Shaping a minibinder against Ribonuclease M5

The binder covers a patch near the C-terminus of Ribonuclease M5, where helical segments and a connecting loop present hydrophobic side chains, exposed backbone and an arginine. It is a 63-residue minibinder that meets this surface with two helices.

Target sequence: MITDGSEKVMIVEGLTDKKQVNKVIAEEITIVCTNGTLGVERFDHMLEEYGLDDKDVYILVDEDPSGIKLRKQLARELPHAEHVYVSSEYREVATTPENVLAQVLVSKRIAVNPIFLI

Starting binder: SEEDERKIAELAEMLSGLLEQIYLAAVAYARSSDEGIRASKADYVREGLEAATELEQRIRALQ

Here is the predicted structure of the unmutated complex.
Amino acid sequence: MITDGSEKVMIVEGLTDKKQVNKVIAEEITIVCTNGTLGVERFDHMLEEYGLDDKDVYILVDEDPSGIKLRKQLARELPHAEHVYVSSEYREVATTPENVLAQVLVSKRIAVNPIFLI
Amino acid sequence: SEEDERKIAELAEMLSGLLEQIYLAAVAYARSSDEGIRASKADYVREGLEAATELEQRIRALQ
């Protein structure tokens, strides 16, 4: 039986992304910020600290060059991870409207506050 | 059209995800004796069903 909430980890680039996601989700998700480039040592610490091999992992990063590079790295290192995309028309995760973010997240089986879907 | 079919598929995935969360909230409601948790989960089910109705209407409008 899969446990929801604390069994989900979302990887974002920074604190403002984390804050935007927290506005719309309606379940407990551990949100990890990479805060810059993710070298081997930092990735290994993240993997161990959050137990990423045993979690439902979601990758939600910006679609700019740094975000694309990070997503490619994470895809190689975490092949089981679910990839979440927001339209580049909003530039960053942090500036994606709450209703748009909620629609994307609920489609990935993440609980969101339904007010953002209407 | 192909664009309409794509949109319908997207809306259906949103609806599927939302319905799953409504179900889980209903289960939590049924299992809890805490008045606050029951009220919160009941609100979520009600609000979720309103959103699900809107999504279904959007799907129907494209058919």

At the start, the binder's first helix lays Met14 against target Gln103 and Val106, and Leu18 against target Leu117. Its Glu20 forms a salt bridge with target Arg109, whose backbone hydrogen-bonds to binder Gln21. From the second helix, Tyr44 and Glu47 rest on target Pro114, and Glu54 on target Ile118. All structures and binding effects here are computed, not measured.

Round 1 tries Met14Ser, and once it is adopted, the binder is predicted to bind far more tightly. Methionine's packing against target Gln103 and Val106 gives way to a hydrogen bond with the Gln103 backbone. A shorter side chain may let the helix sit more comfortably. This variant becomes the incumbent, the best design so far and the base for further mutations.

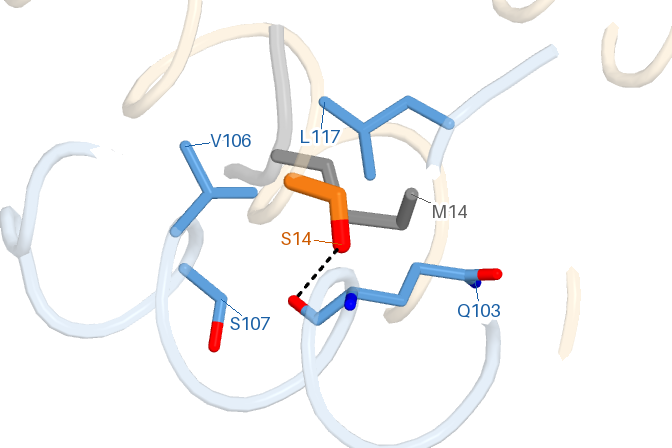
Met14Ser, with the old side chain gray, the new one orange, and target Gln103, Val106, Ser107 and Leu117 blue. These views use one predicted model apiece and draw its polar contacts as dashes; a bond that most other predictions lack is treated as absent in the text.

Bearing Ser14Ala in round 2, the binder is expected to bind more strongly. The bond to target Gln103 goes, as does binder Ala51's contact with target Leu117, while Ala14's backbone hydrogen-bonds to target Ser107. Small size therefore seems to matter more than serine's hydroxyl. Ala14 is carried forward.

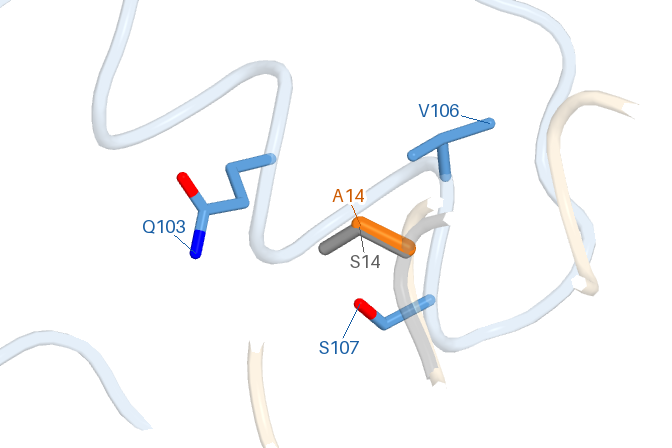
Ser14Ala beside target Gln103, Val106 and Ser107.

With Ala14Ile/Gln21Asn in round 3, the modelled interaction is undermined. Ile14 meets target Gln103 and Leu117 but loses the Ser107 bond, and the shorter Asn21 bonds to the backbone of target Ile110 instead of Arg109. Either mutation could be responsible, and neither is kept.

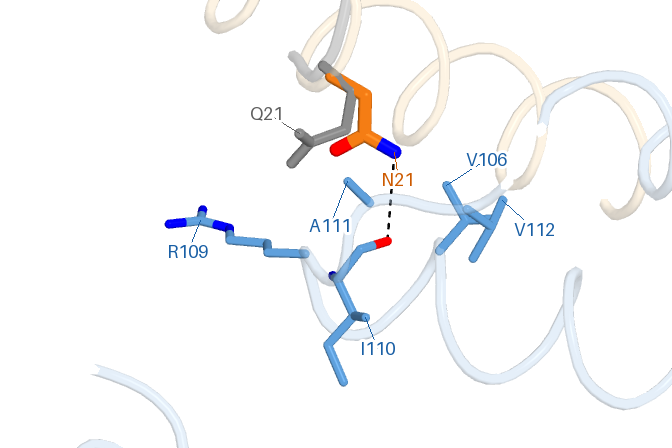
Gln21Asn beside target Arg109, Ile110 and Ala111.

Round 4 sets Leu24Arg against the incumbent, and its predicted binding is about the same. Neither side chain holds a steady contact with the target, so the new charge apparently finds no partner. Leu24 stays.

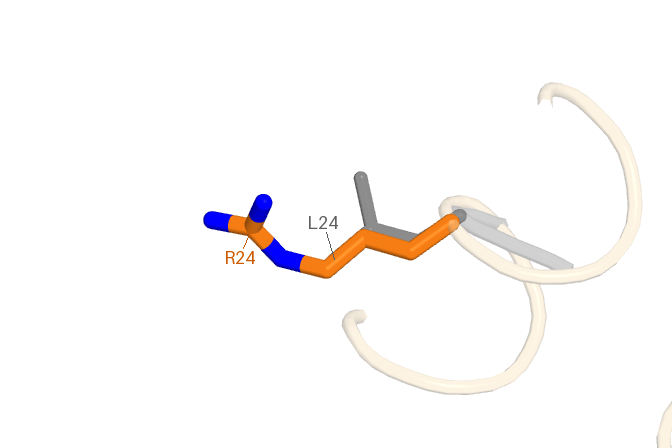
Leu24Arg, with no target residue close enough to be drawn.

Applied in round 5, Leu11Gly is predicted to be neutral. Leucine and glycine alike only graze target Gln103, suggesting a peripheral position. Binder Arg58 gains a hydrogen bond to the target's Leu117 backbone without evident benefit, and the incumbent stands.

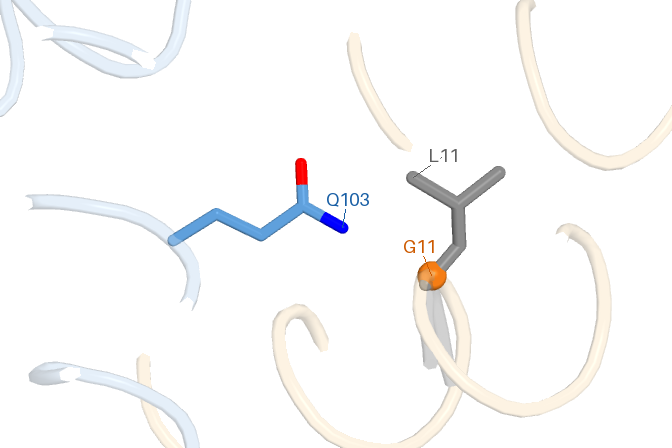
Leu11Gly beside target Gln103.

Once Leu18Phe is introduced in round 6, the binder is predicted to bind far more loosely. Leucine leans on target Leu117, while phenylalanine also reaches Val106 and Pro114. The rigid ring is probably too bulky for the space, so touching more of the target need not mean fitting it better. Leu18 remains.

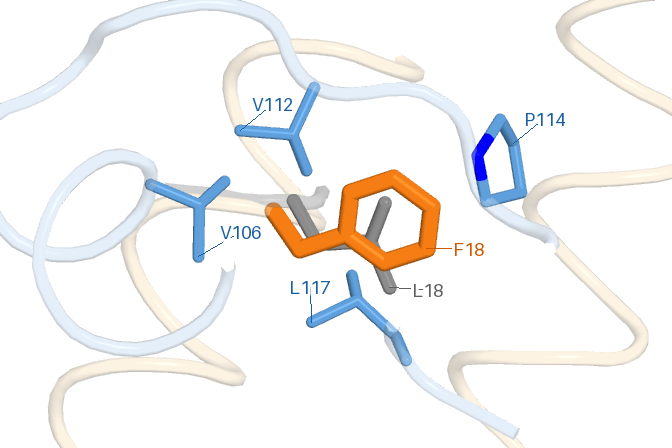
Leu18Phe among target Val106, Val112, Pro114 and Leu117.

Bearing Ala14Thr in round 7, the binder has essentially unchanged computed affinity. Threonine trades the backbone bond with target Ser107 for contact with Leu117. That bond seems replaceable when the side chain stays compact, but the incumbent keeps alanine.

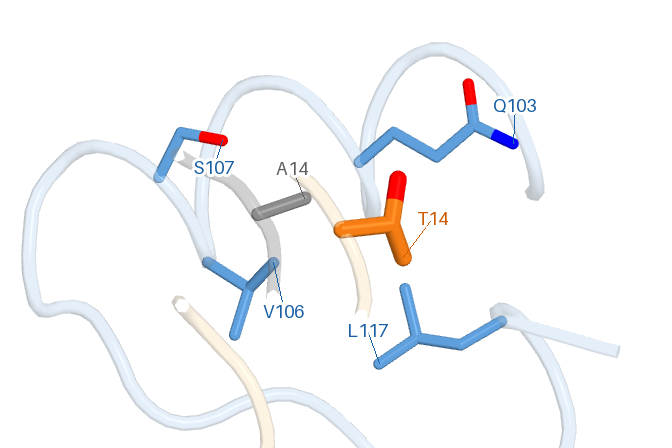
Ala14Thr beside target Gln103, Val106, Ser107 and Leu117.

Round 8 brings Glu54His, and the predicted interaction is reinforced. Both side chains lie against target Ile118, so the contacts alone do not explain the gain. A largely neutral ring may suit this hydrophobic residue at the chain's end better than a carboxylate does. His54 joins the incumbent.

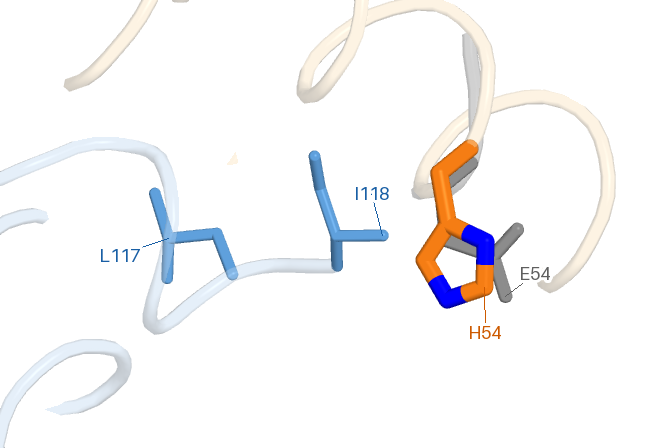
Glu54His beside target Leu117 and Ile118.

In round 9, Glu10Lys/His54Arg is set against the incumbent, and its computed binding is far inferior. Lys10 brushes target Ser107 but loses glutamate's faint contact with Gln103, while Arg54 still lies on target Ile118. Such modest shifts leave the drop unexplained. Both mutations add positive charge, which may be unwelcome at either site, and both are discarded.

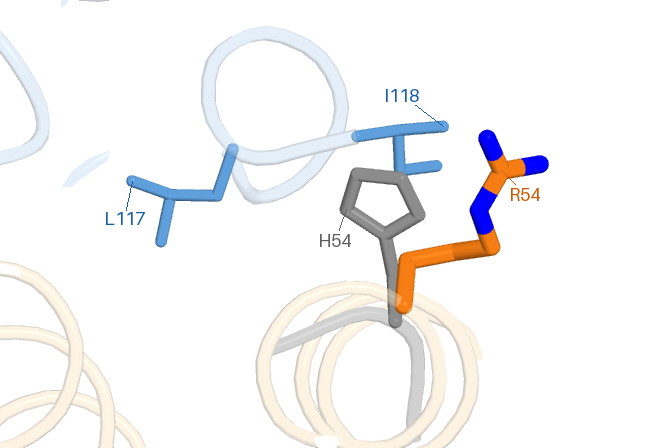
His54Arg beside target Leu117 and Ile118.

Applied in round 10, Ala51Met is predicted to be strongly detrimental. Alanine already touches target Pro114. Methionine extends to Leu117 and Ile118 as well, while binder Glu50 loses its contact with Ile118. The long side chain plausibly crowds a close approach between the proteins, and Ala51 stays.

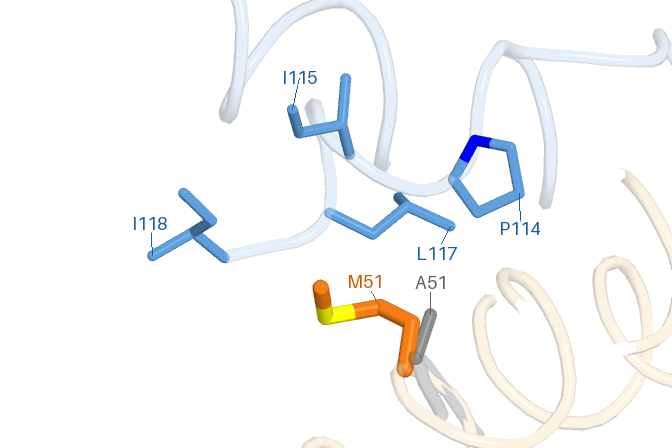
Ala51Met among target Pro114, Ile115, Leu117 and Ile118.

Once Ala14Gln/Leu18Ile is in place for round 11, the binder is expected to bind more loosely. Gln14 gives up the bond to target Ser107 and lies against Gln103 and Val106, as methionine does in the starting design. Ile18 retains the contact with target Leu117. Length at position 14 is a reasonable suspect, though isoleucine's branching could also contribute. The pair is dropped.

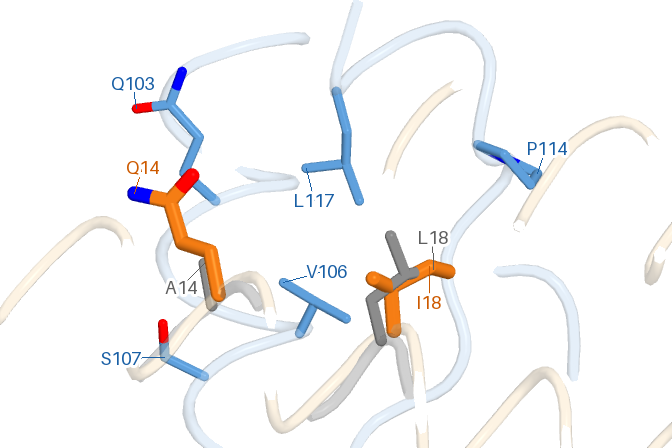
Ala14Gln/Leu18Ile with target Gln103, Val106, Ser107, Pro114 and Leu117.

Bearing Leu18Phe in round 12, now alongside His54, the binder is predicted to bind much less strongly. The ring again adds target Val106 and Pro114 to leucine's contact with Leu117. The same result in a second background supports a size limit here, and Leu18 is retained.

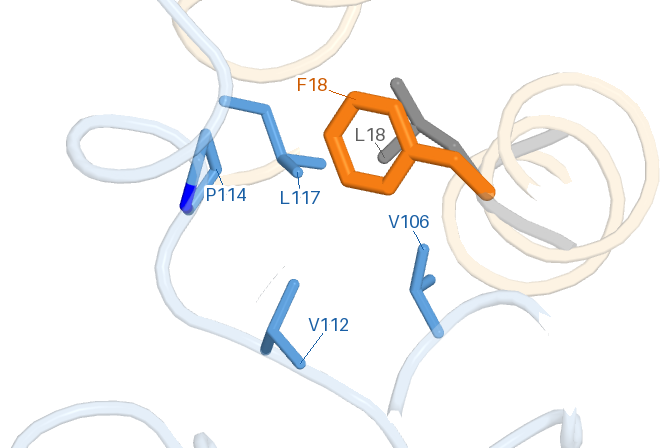
Leu18Phe beside target Val106, Val112, Pro114 and Leu117.

With Ala14Leu in round 13, the modelled interaction is severely undermined. Leucine presses on target Gln103, and the backbone bond to Ser107 disappears. Since threonine loses that bond at no apparent cost, bulk is the likelier cause, consistent with methionine's poor showing. Ala14 remains.

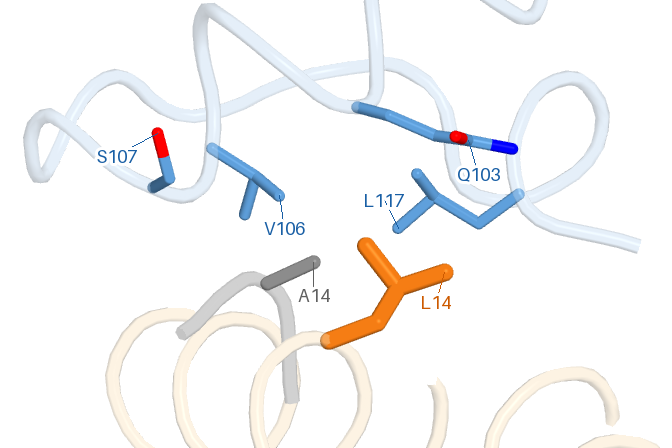
Ala14Leu beside target Gln103, Val106, Ser107 and Leu117.

Round 14 sets Gln21Thr/Leu24Arg against the incumbent, and its predicted binding is superior. Thr21 nestles against target Arg109 and Ala111, giving up glutamine's hydrogen bond to the Arg109 backbone. Arg24 now bonds to that backbone, touches target Met1 and forms a salt bridge with target Glu27, despite the like charge of target Lys8 nearby. Binder Tyr44 exchanges its bond to the target's Val112 backbone for contact with Ala111.

Leu24Arg alone is neutral in round 4, so the shorter threonine may be making room for arginine. Gln21Thr is never tested alone, however, and the credit belongs to the pair. Both mutations are carried forward.

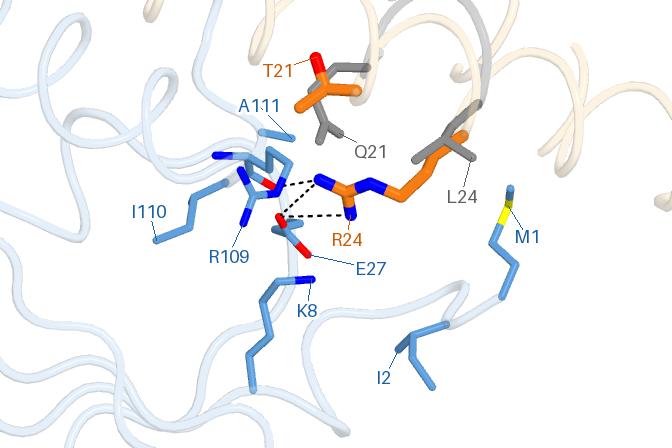
Gln21Thr/Leu24Arg with target Met1, Lys8, Glu27, Arg109 and Ala111.

Applied in round 15, Glu13Leu/Leu55Trp is predicted to be highly detrimental. Both original residues only skim the target. Leu13 now sits against target Ser107, while Trp55 contacts target Gln103 and Leu117 and hydrogen-bonds to the latter's backbone. Binder Ala14 loses its bond to Ser107. The new packing may disturb how the helices sit, but the two effects cannot be separated, and neither mutation is kept.

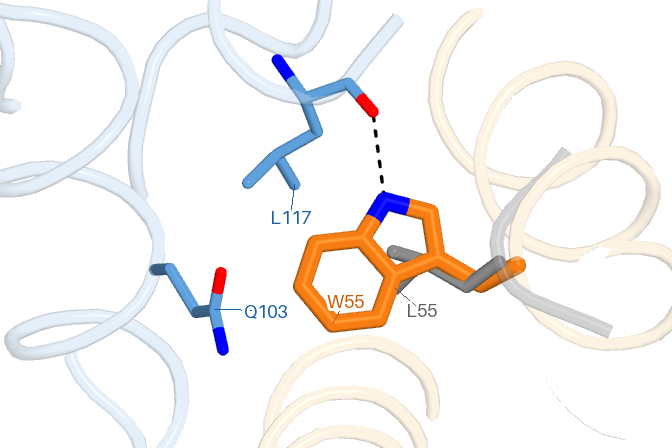
Leu55Trp beside target Gln103 and Leu117.

Once His54Ile is made in round 16, the binder is expected to bind about as before. Isoleucine keeps histidine's contact with target Ile118, and binder Arg58 picks up contacts with target Leu117 and Ile118. This suggests that an uncharged side chain serves here, with or without a ring. His54 stays.

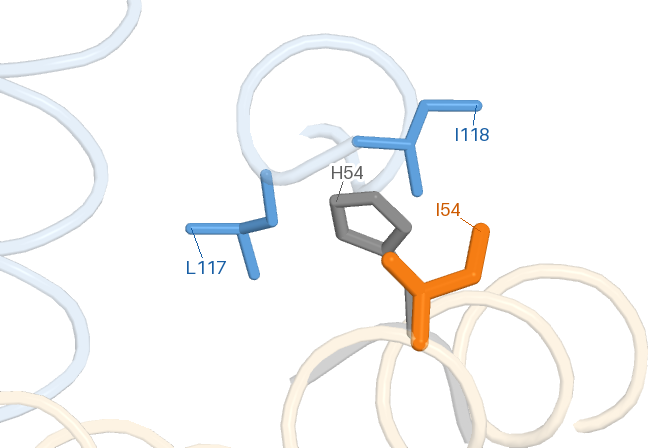
His54Ile beside target Leu117 and Ile118.

The best design overall is the round 14 variant, which differs from the start by Met14Ala/Gln21Thr/Leu24Arg/Glu54His. Its predicted binding is far better than the starting binder's, and its interface is modelled with confidence.

Final binder: SEEDERKIAELAEALSGLLETIYRAAVAYARSSDEGIRASKADYVREGLEAATHLEQRIRALQ

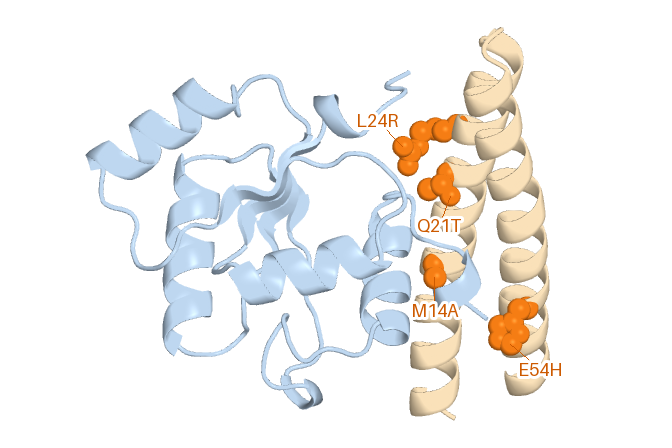
The whole final complex, with the target pale blue, the binder pale orange and the side chains that differ from the start as orange spheres.

The predictions favor modest side chains at the center of this interface. Binder position 14, facing target Gln103 and Ser107, does best with alanine or threonine. Leucine suits position 18 against target Val106 and Leu117, and alanine suits position 51 against Pro114 and Leu117. Beside target Ile118, position 54 favors histidine or isoleucine over glutamate.

Around that center, the favored binder keeps Glu20 paired with target Arg109, and Tyr44 and Glu47 on target Pro114, though none of these is varied. It also combines Thr21 with Arg24, which reaches target Glu27 and the Arg109 backbone. The predictions discourage the pairs Lys10/Arg54 and Leu13/Trp55, and above all extra bulk in the binder's center: methionine or leucine at 14, phenylalanine at 18 and methionine at 51.